A minibinder against ribosomal RNA large subunit methyltransferase H

The starting design was a 90-residue helical minibinder set against ribosomal RNA large subunit methyltransferase H from Candidatus Cloacimonadota.

Target sequence: MNLKILQIGKTREKWIQQGIQMYLTRLEPYLKIEVEEIPSVSILNVDSQAVVKAKEASKCLKRINSDDYVILLDEQGEEQTSLEFANFLAGLSGKKKIVFVIGGTYGTHQSIKEQADYSLKLSAMTFTHEMAKLILLEQLYRAEMINHKRPYHY

Starting binder: GNAQIRAEIARLEAEQVKGERLIARHQRKIRRFRRQLAGVRGGSWGDDVERRKLNNRISDAQDDIASLRLSLVLVREKKADYERQLAANA

The binder's second helix ran along a target strand (Lys32 to Glu36) and a positively charged target helix (Lys55, Lys59, Lys62, Arg63). Both binder helices met a target loop around Ser42 to Asp47. All structures and outcomes here are model predictions, plausible but never measured.

The first candidate changed aspartate 63 to glutamate and leucine 74 to alanine, both in the binder's second helix. Asp63 had formed a salt bridge with target Lys62, while Leu74 grazed target Val46. Predicted binding held. Glu63 kept the bridge, suggesting that either acid could reach, and Ala74 gave up only a marginal contact.

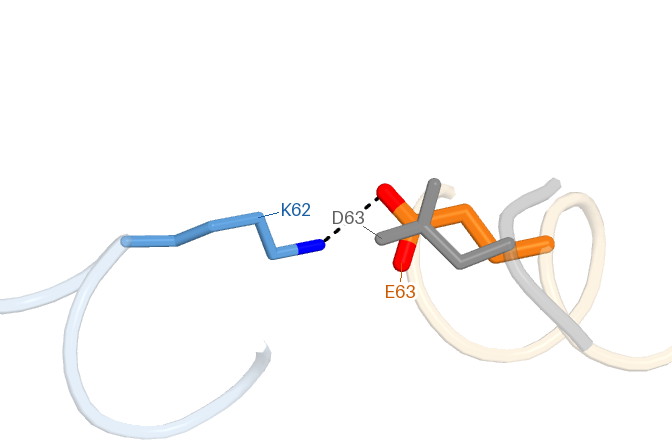
Binder aspartate 63 to glutamate beside Lys62, with the old side chain gray, the new one orange and target residues blue. These views use one predicted model apiece and draw its polar contacts as dashes; a bond that most other predictions lack is treated as absent in the text.

Next came arginine 52 to glutamate and serine 67 to asparagine, in the same helix. Arg52 had paired with target Glu34, and Ser67 rested against target Lys55. The computed verdict was that the pair was inconsequential. Asn67 still met Lys55, and binder Asn56 lost its hydrogen bond to target Glu36. Glu52 sat near the like-charged Glu34 but bridged to target Lys4, so this mixed-charge patch apparently offered a partner for either sign.

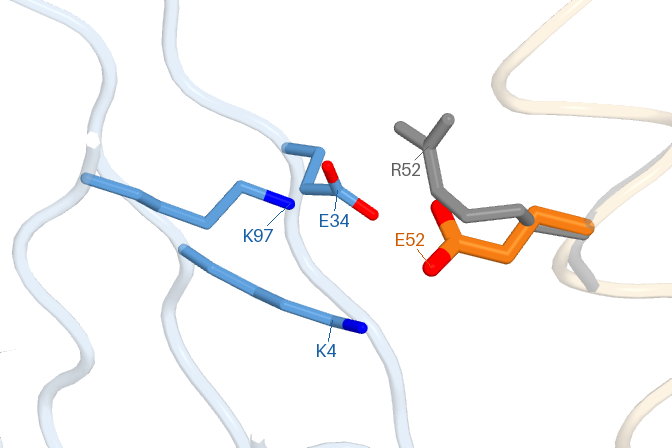
Binder arginine 52 to glutamate, near target Lys4, Glu34 and Lys97.

Another candidate combined lysine 18 to glutamine, in the first helix, with serine 71 to glycine, in the second. Both old residues had leaned on target Leu44, and Ser71 hydrogen-bonded to target Asp47. Against the running best, the modelled hold was neither firmer nor looser. Gln18 made no lasting contact and Gly71 only brushed Leu44, so the original contacts seemed dispensable.

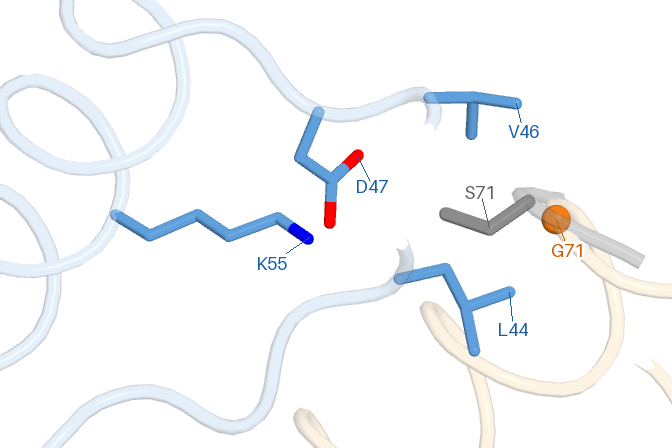
Binder serine 71 to glycine, near target Leu44, Val46, Asp47 and Lys55.

Lysine 53 to arginine was then paired with aspartate 64 to asparagine, both in the second helix. Lys53 had hydrogen-bonded to the backbone of target Val35 and lain against Glu36; Asp64 bridged to target Lys59. The pair was predicted to disfavor complex formation. The model could not place the binder reliably. Removing the charge opposite Lys59 was a plausible cause, though the arginine could also have contributed.

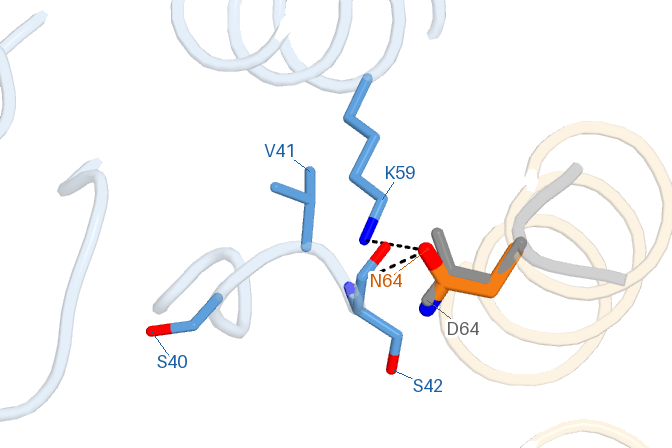
Binder aspartate 64 to asparagine, near target Ser40, Val41, Ser42 and Lys59.

Lysine 53 to glutamine, alone, replaced the same residue facing target Val35 and Glu36. Our calculations indicated that it favored complex formation, and it became the running best. Gln53 kept both contacts and added a hydrogen bond to target Glu34. An amide can both donate and accept hydrogen bonds, which probably suited this strand edge.

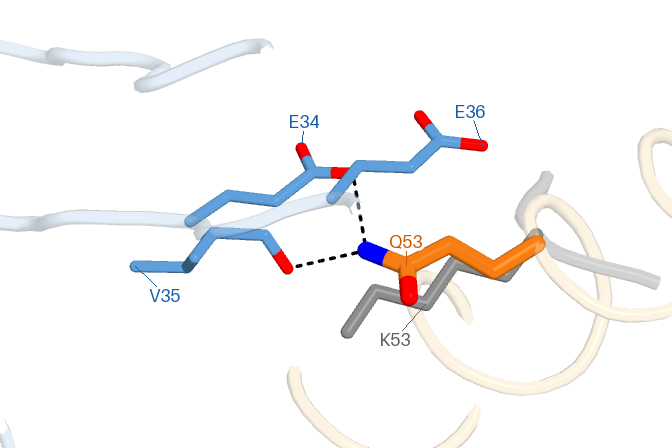
Binder lysine 53 to glutamine, against target Glu34, Val35 and Glu36.

Glutamate 50 to arginine reversed a second-helix charge that had no stable target contact. The variant behaved in the model like the running best. Arg50 found no partner either, which likely explained the indifference.

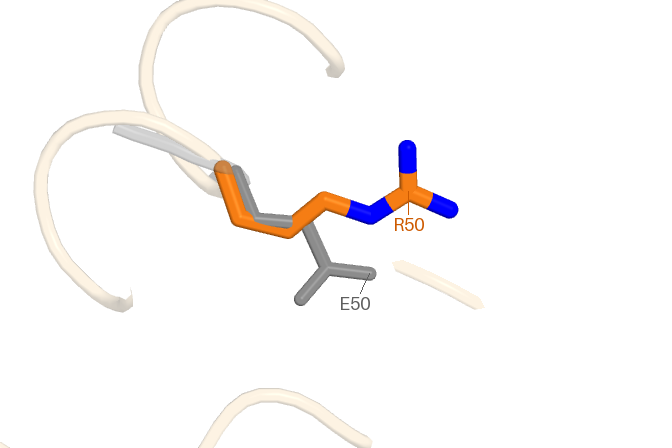
Binder glutamate 50 to arginine, with no target residue close enough to show.

Aspartate 64 to tryptophan replaced the acid paired with target Lys59. Predicted binding worsened. Trp64 lay against target Val41, Lys55 and Lys59, but binder His26 lost target Ser42, and binder Ser59 lost its hydrogen bond to Lys62. Extra surface contact apparently could not make up for the missing charge.

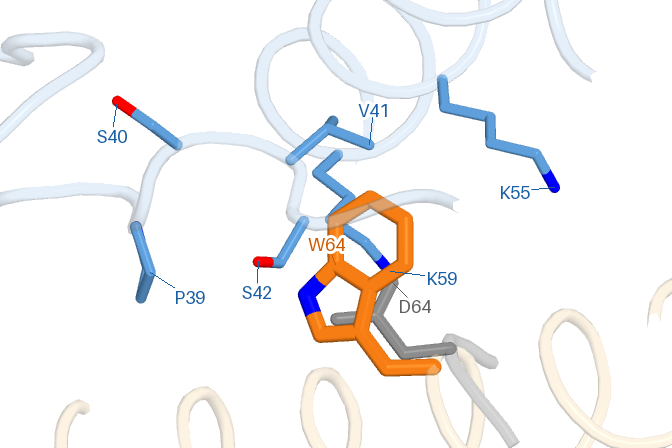
Binder aspartate 64 to tryptophan, near target Val41, Ser42, Lys55 and Lys59.

One helical turn away, aspartate 60 to asparagine altered a residue that bridged to target Lys62 and Arg63 and touched Pro39 and Lys59. The computed verdict was strongly detrimental, and no dependable binding arrangement emerged. Asparagine is nearly the same shape as aspartate, so the negative charge was probably what mattered.

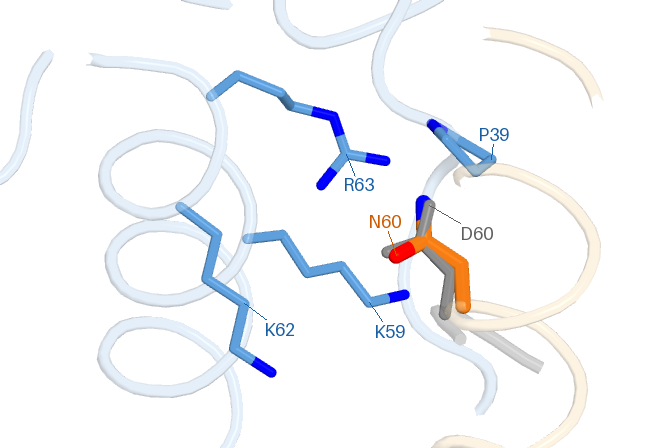
Binder aspartate 60 to asparagine, among target Pro39, Lys59, Lys62 and Arg63.

The next candidate joined arginine 57 to lysine with aspartate 64 to alanine. Arg57, also in the second helix, had rested on target Pro39, while Asp64 paired with Lys59. Its modelled hold was looser than the running best's. Lys57 merely skimmed target Arg63, Ala64 made no regular contact, and binder His26 and Asp60 lost packing against the target loop. The changes were not separated, but losing Asp64 again accompanied a decline.

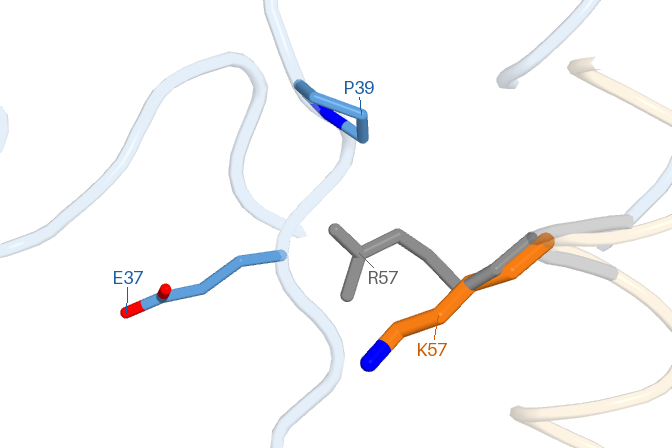
Binder arginine 57 to lysine, near target Glu37 and Pro39.

Leucine 22 to lysine, in the first helix, came with aspartate 63 to serine. Leu22 had lightly touched target Ser42, Ile43 and Leu44; Asp63 bridged to Lys62. Predicted complex formation seemed unaffected. Lys22 hydrogen-bonded to the Ile43 backbone, while Ser63 scarcely reached Lys62. Either the new bond offset the lost bridge, or that bridge mattered little.

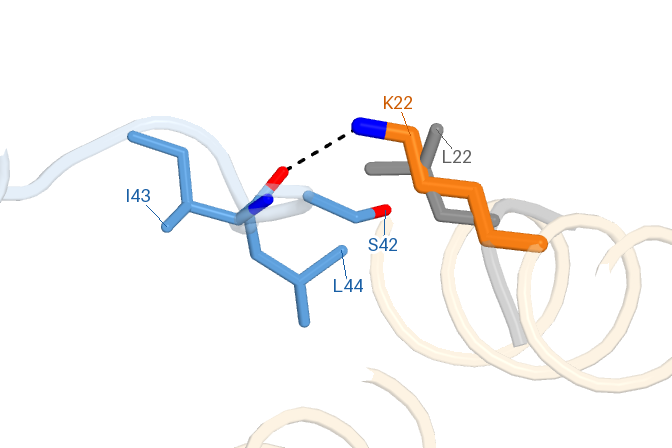
Binder leucine 22 to lysine, beside target Ser42, Ile43 and Leu44.

Arginine 11 to phenylalanine, in the first helix, accompanied asparagine 56 to tyrosine, in the second. Arg11 had no consistent contact; Asn56 hydrogen-bonded to target Glu36 and touched Arg63. Our calculations indicated that the pair favored complex formation, making it the running best. Phe11 settled on target Asn45 and Val46, and Tyr56 on Lys62 and Arg63. Binder Glu15 and Lys18 gained hydrogen bonds to the loop backbone, while His26 lost target Ser42. Aromatic rings suit nonpolar surfaces and long basic side chains, so either could have helped.

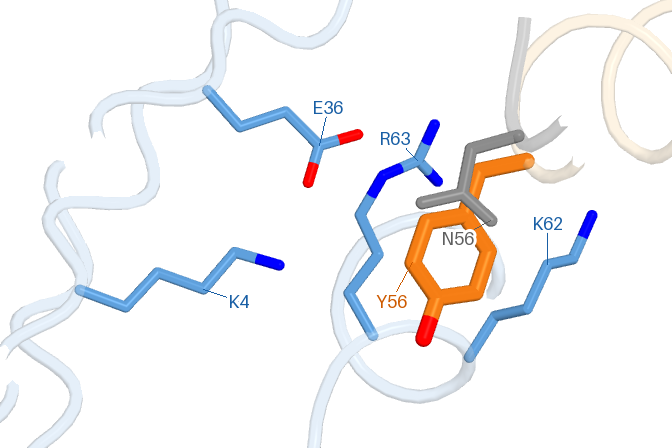
Binder asparagine 56 to tyrosine, near target Lys4, Glu36, Lys62 and Arg63.

Tyrosine 82 to lysine altered a residue late in the second helix that did not engage the target. The variant was predicted to bind equivalently to the running best. Lys82 also stayed clear. Contacts elsewhere shifted both ways, with binder His26 regaining target Ser42 and Lys18 losing Ile43.

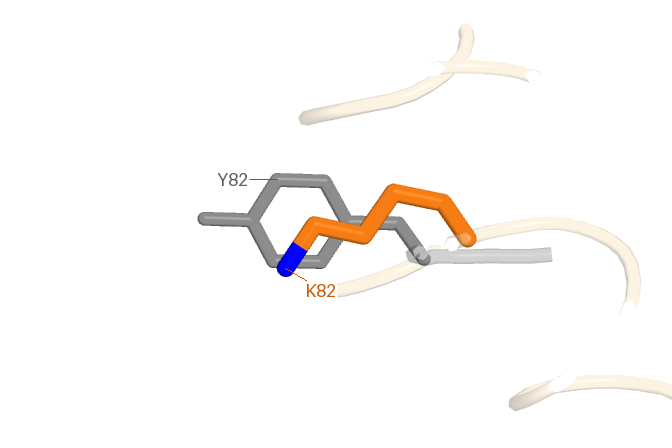
Binder tyrosine 82 to lysine, with no target residue near enough to draw.

Lysine 78 to arginine changed another second-helix residue without a regular partner. Computed binding held. Arg78 just reached target Val46, presumably too lightly to matter.

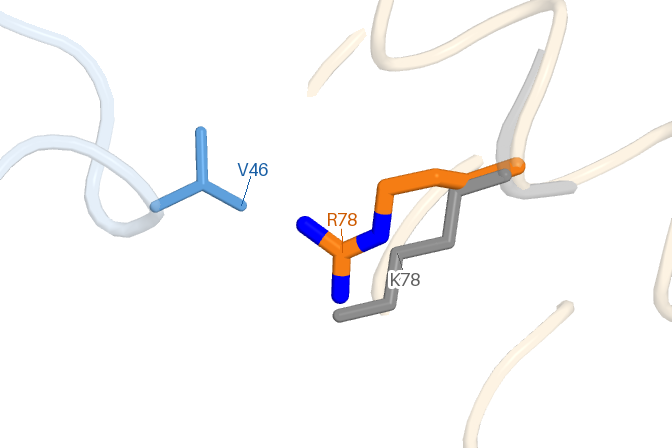
Binder lysine 78 to arginine, near target Val46.

Glutamate 20 to histidine and histidine 26 to asparagine followed, both in the first helix. Neither old residue had a persistent target contact in the running best. The predicted verdict was beneficial, and both were carried forward. His20 remained unengaged, but Asn26 hydrogen-bonded to target Ser42. Binder Asp64 also gained hydrogen bonds to that serine's side chain and backbone, while Lys18 lost its bond to Ile43. This small polar network was the likelier explanation, although neither change was tested alone.

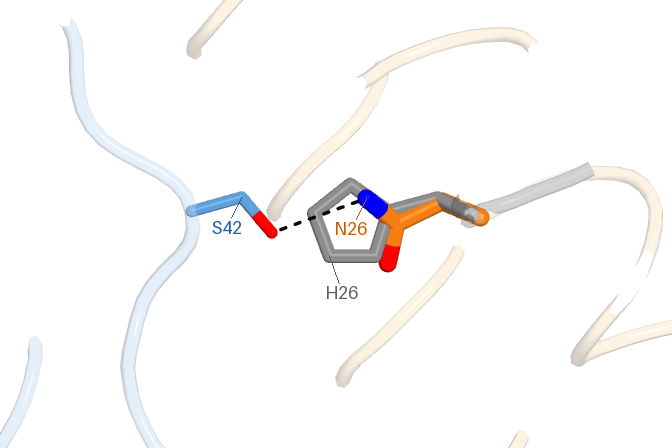
Binder histidine 26 to asparagine, beside target Ser42.

Arginine 31 to alanine, in the first helix, and arginine 41 to threonine, in the connecting loop, removed charges with no settled target partners. The modelled hold was no firmer or looser than the running best's. Both replacements likewise stayed out of the interface.

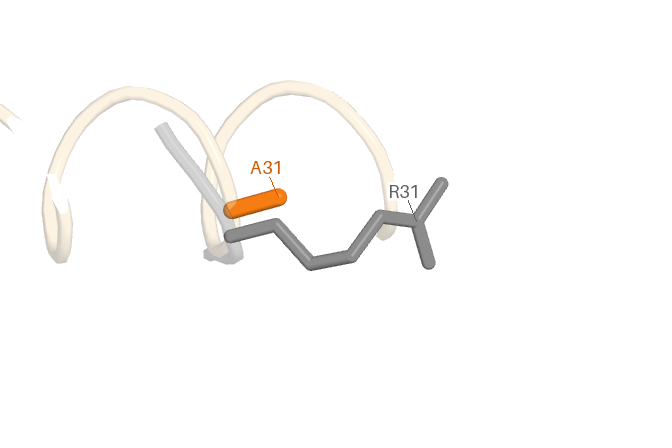
Binder arginine 31 to alanine, with no target residue close enough to appear.

Serine 59 to tryptophan and serine 71 to valine replaced second-helix hydroxyls that hydrogen-bonded to target Lys62 and Asp47, respectively; Ser71 also touched Leu44. The pair was predicted to disfavor complex formation. Trp59 hardly met Lys62, and Val71 kept only Leu44, though binder Arg57 gained a bond to the target Glu37 backbone. Since glycine at 71 had been tolerated, suspicion fell on position 59 or on valine's branched shape.

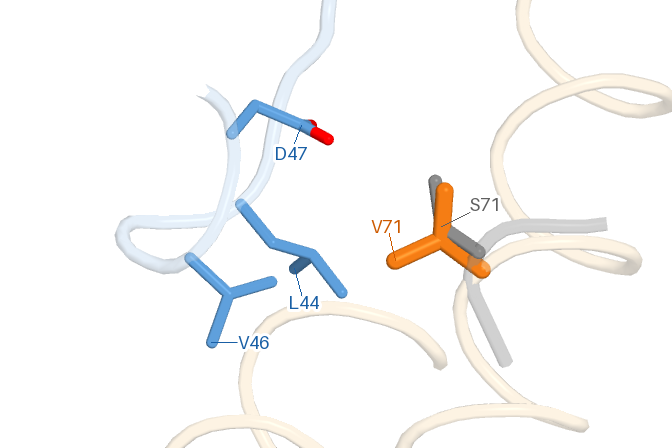
Binder serine 71 to valine, near target Leu44, Val46 and Asp47.

Lysine 29 to alanine, in the first helix, was tried with lysine 78 to arginine. Neither lysine had engaged the target steadily. Our calculations indicated a neutral effect. Ala29 found no partner and Arg78 again grazed Val46. New contacts from binder Arg57 to target Glu37, and binder Leu68 to target Ile43, brought no evident gain.

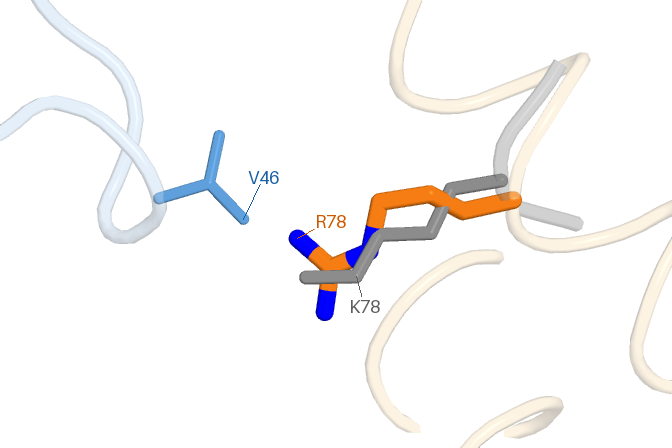
Binder lysine 78 to arginine, alongside target Val46.

Glutamate 50 to arginine returned with leucine 70 to valine, both at second-helix positions lacking sustained contacts. The variant behaved in the model as the running best's equal. Neither replacement engaged the target, and binder Arg57's bond to the Glu37 backbone reappeared without apparent benefit.

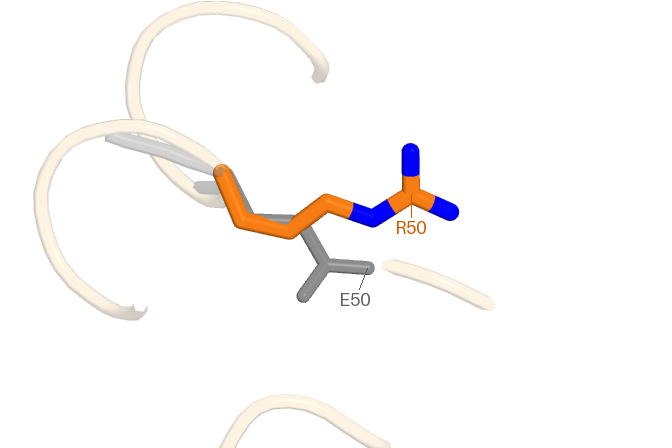
Binder glutamate 50 to arginine, with no target residue within drawing range.

The best design overall carried Phe11, His20, Asn26, Gln53 and Tyr56. It was predicted to bind far better than the start, with a confidently modelled interface.

Final binder: GNAQIRAEIAFLEAEQVKGHRLIARNQRKIRRFRRQLAGVRGGSWGDDVERRQLNYRISDAQDDIASLRLSLVLVREKKADYERQLAANA

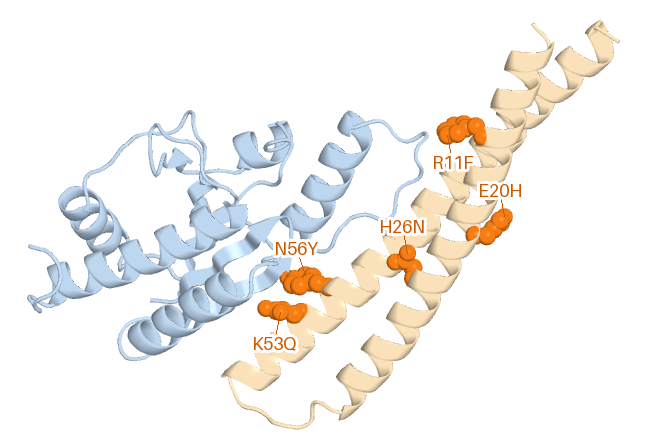
The whole final complex, with the target pale blue, the binder pale orange and side chains differing from the start as orange spheres.

The predictions favored, above all, aspartates at binder positions 60 and 64, facing target Lys59, Lys62 and Arg63. They also favored glutamine at 53 against the target strand. As pairs, aromatics at 11 and 56 were preferred, as was Asn26, beside target Ser42, together with His20. Binder Glu15, Trp45 and Leu68 contributed contacts but went untested, while positions 52 and 63 tolerated different charges. The predictions argued against neutralizing Asp60 or Asp64 and against replacing Ser59 and Ser71 together with bulkier nonpolar residues, and changes confined to positions outside the interface offered little.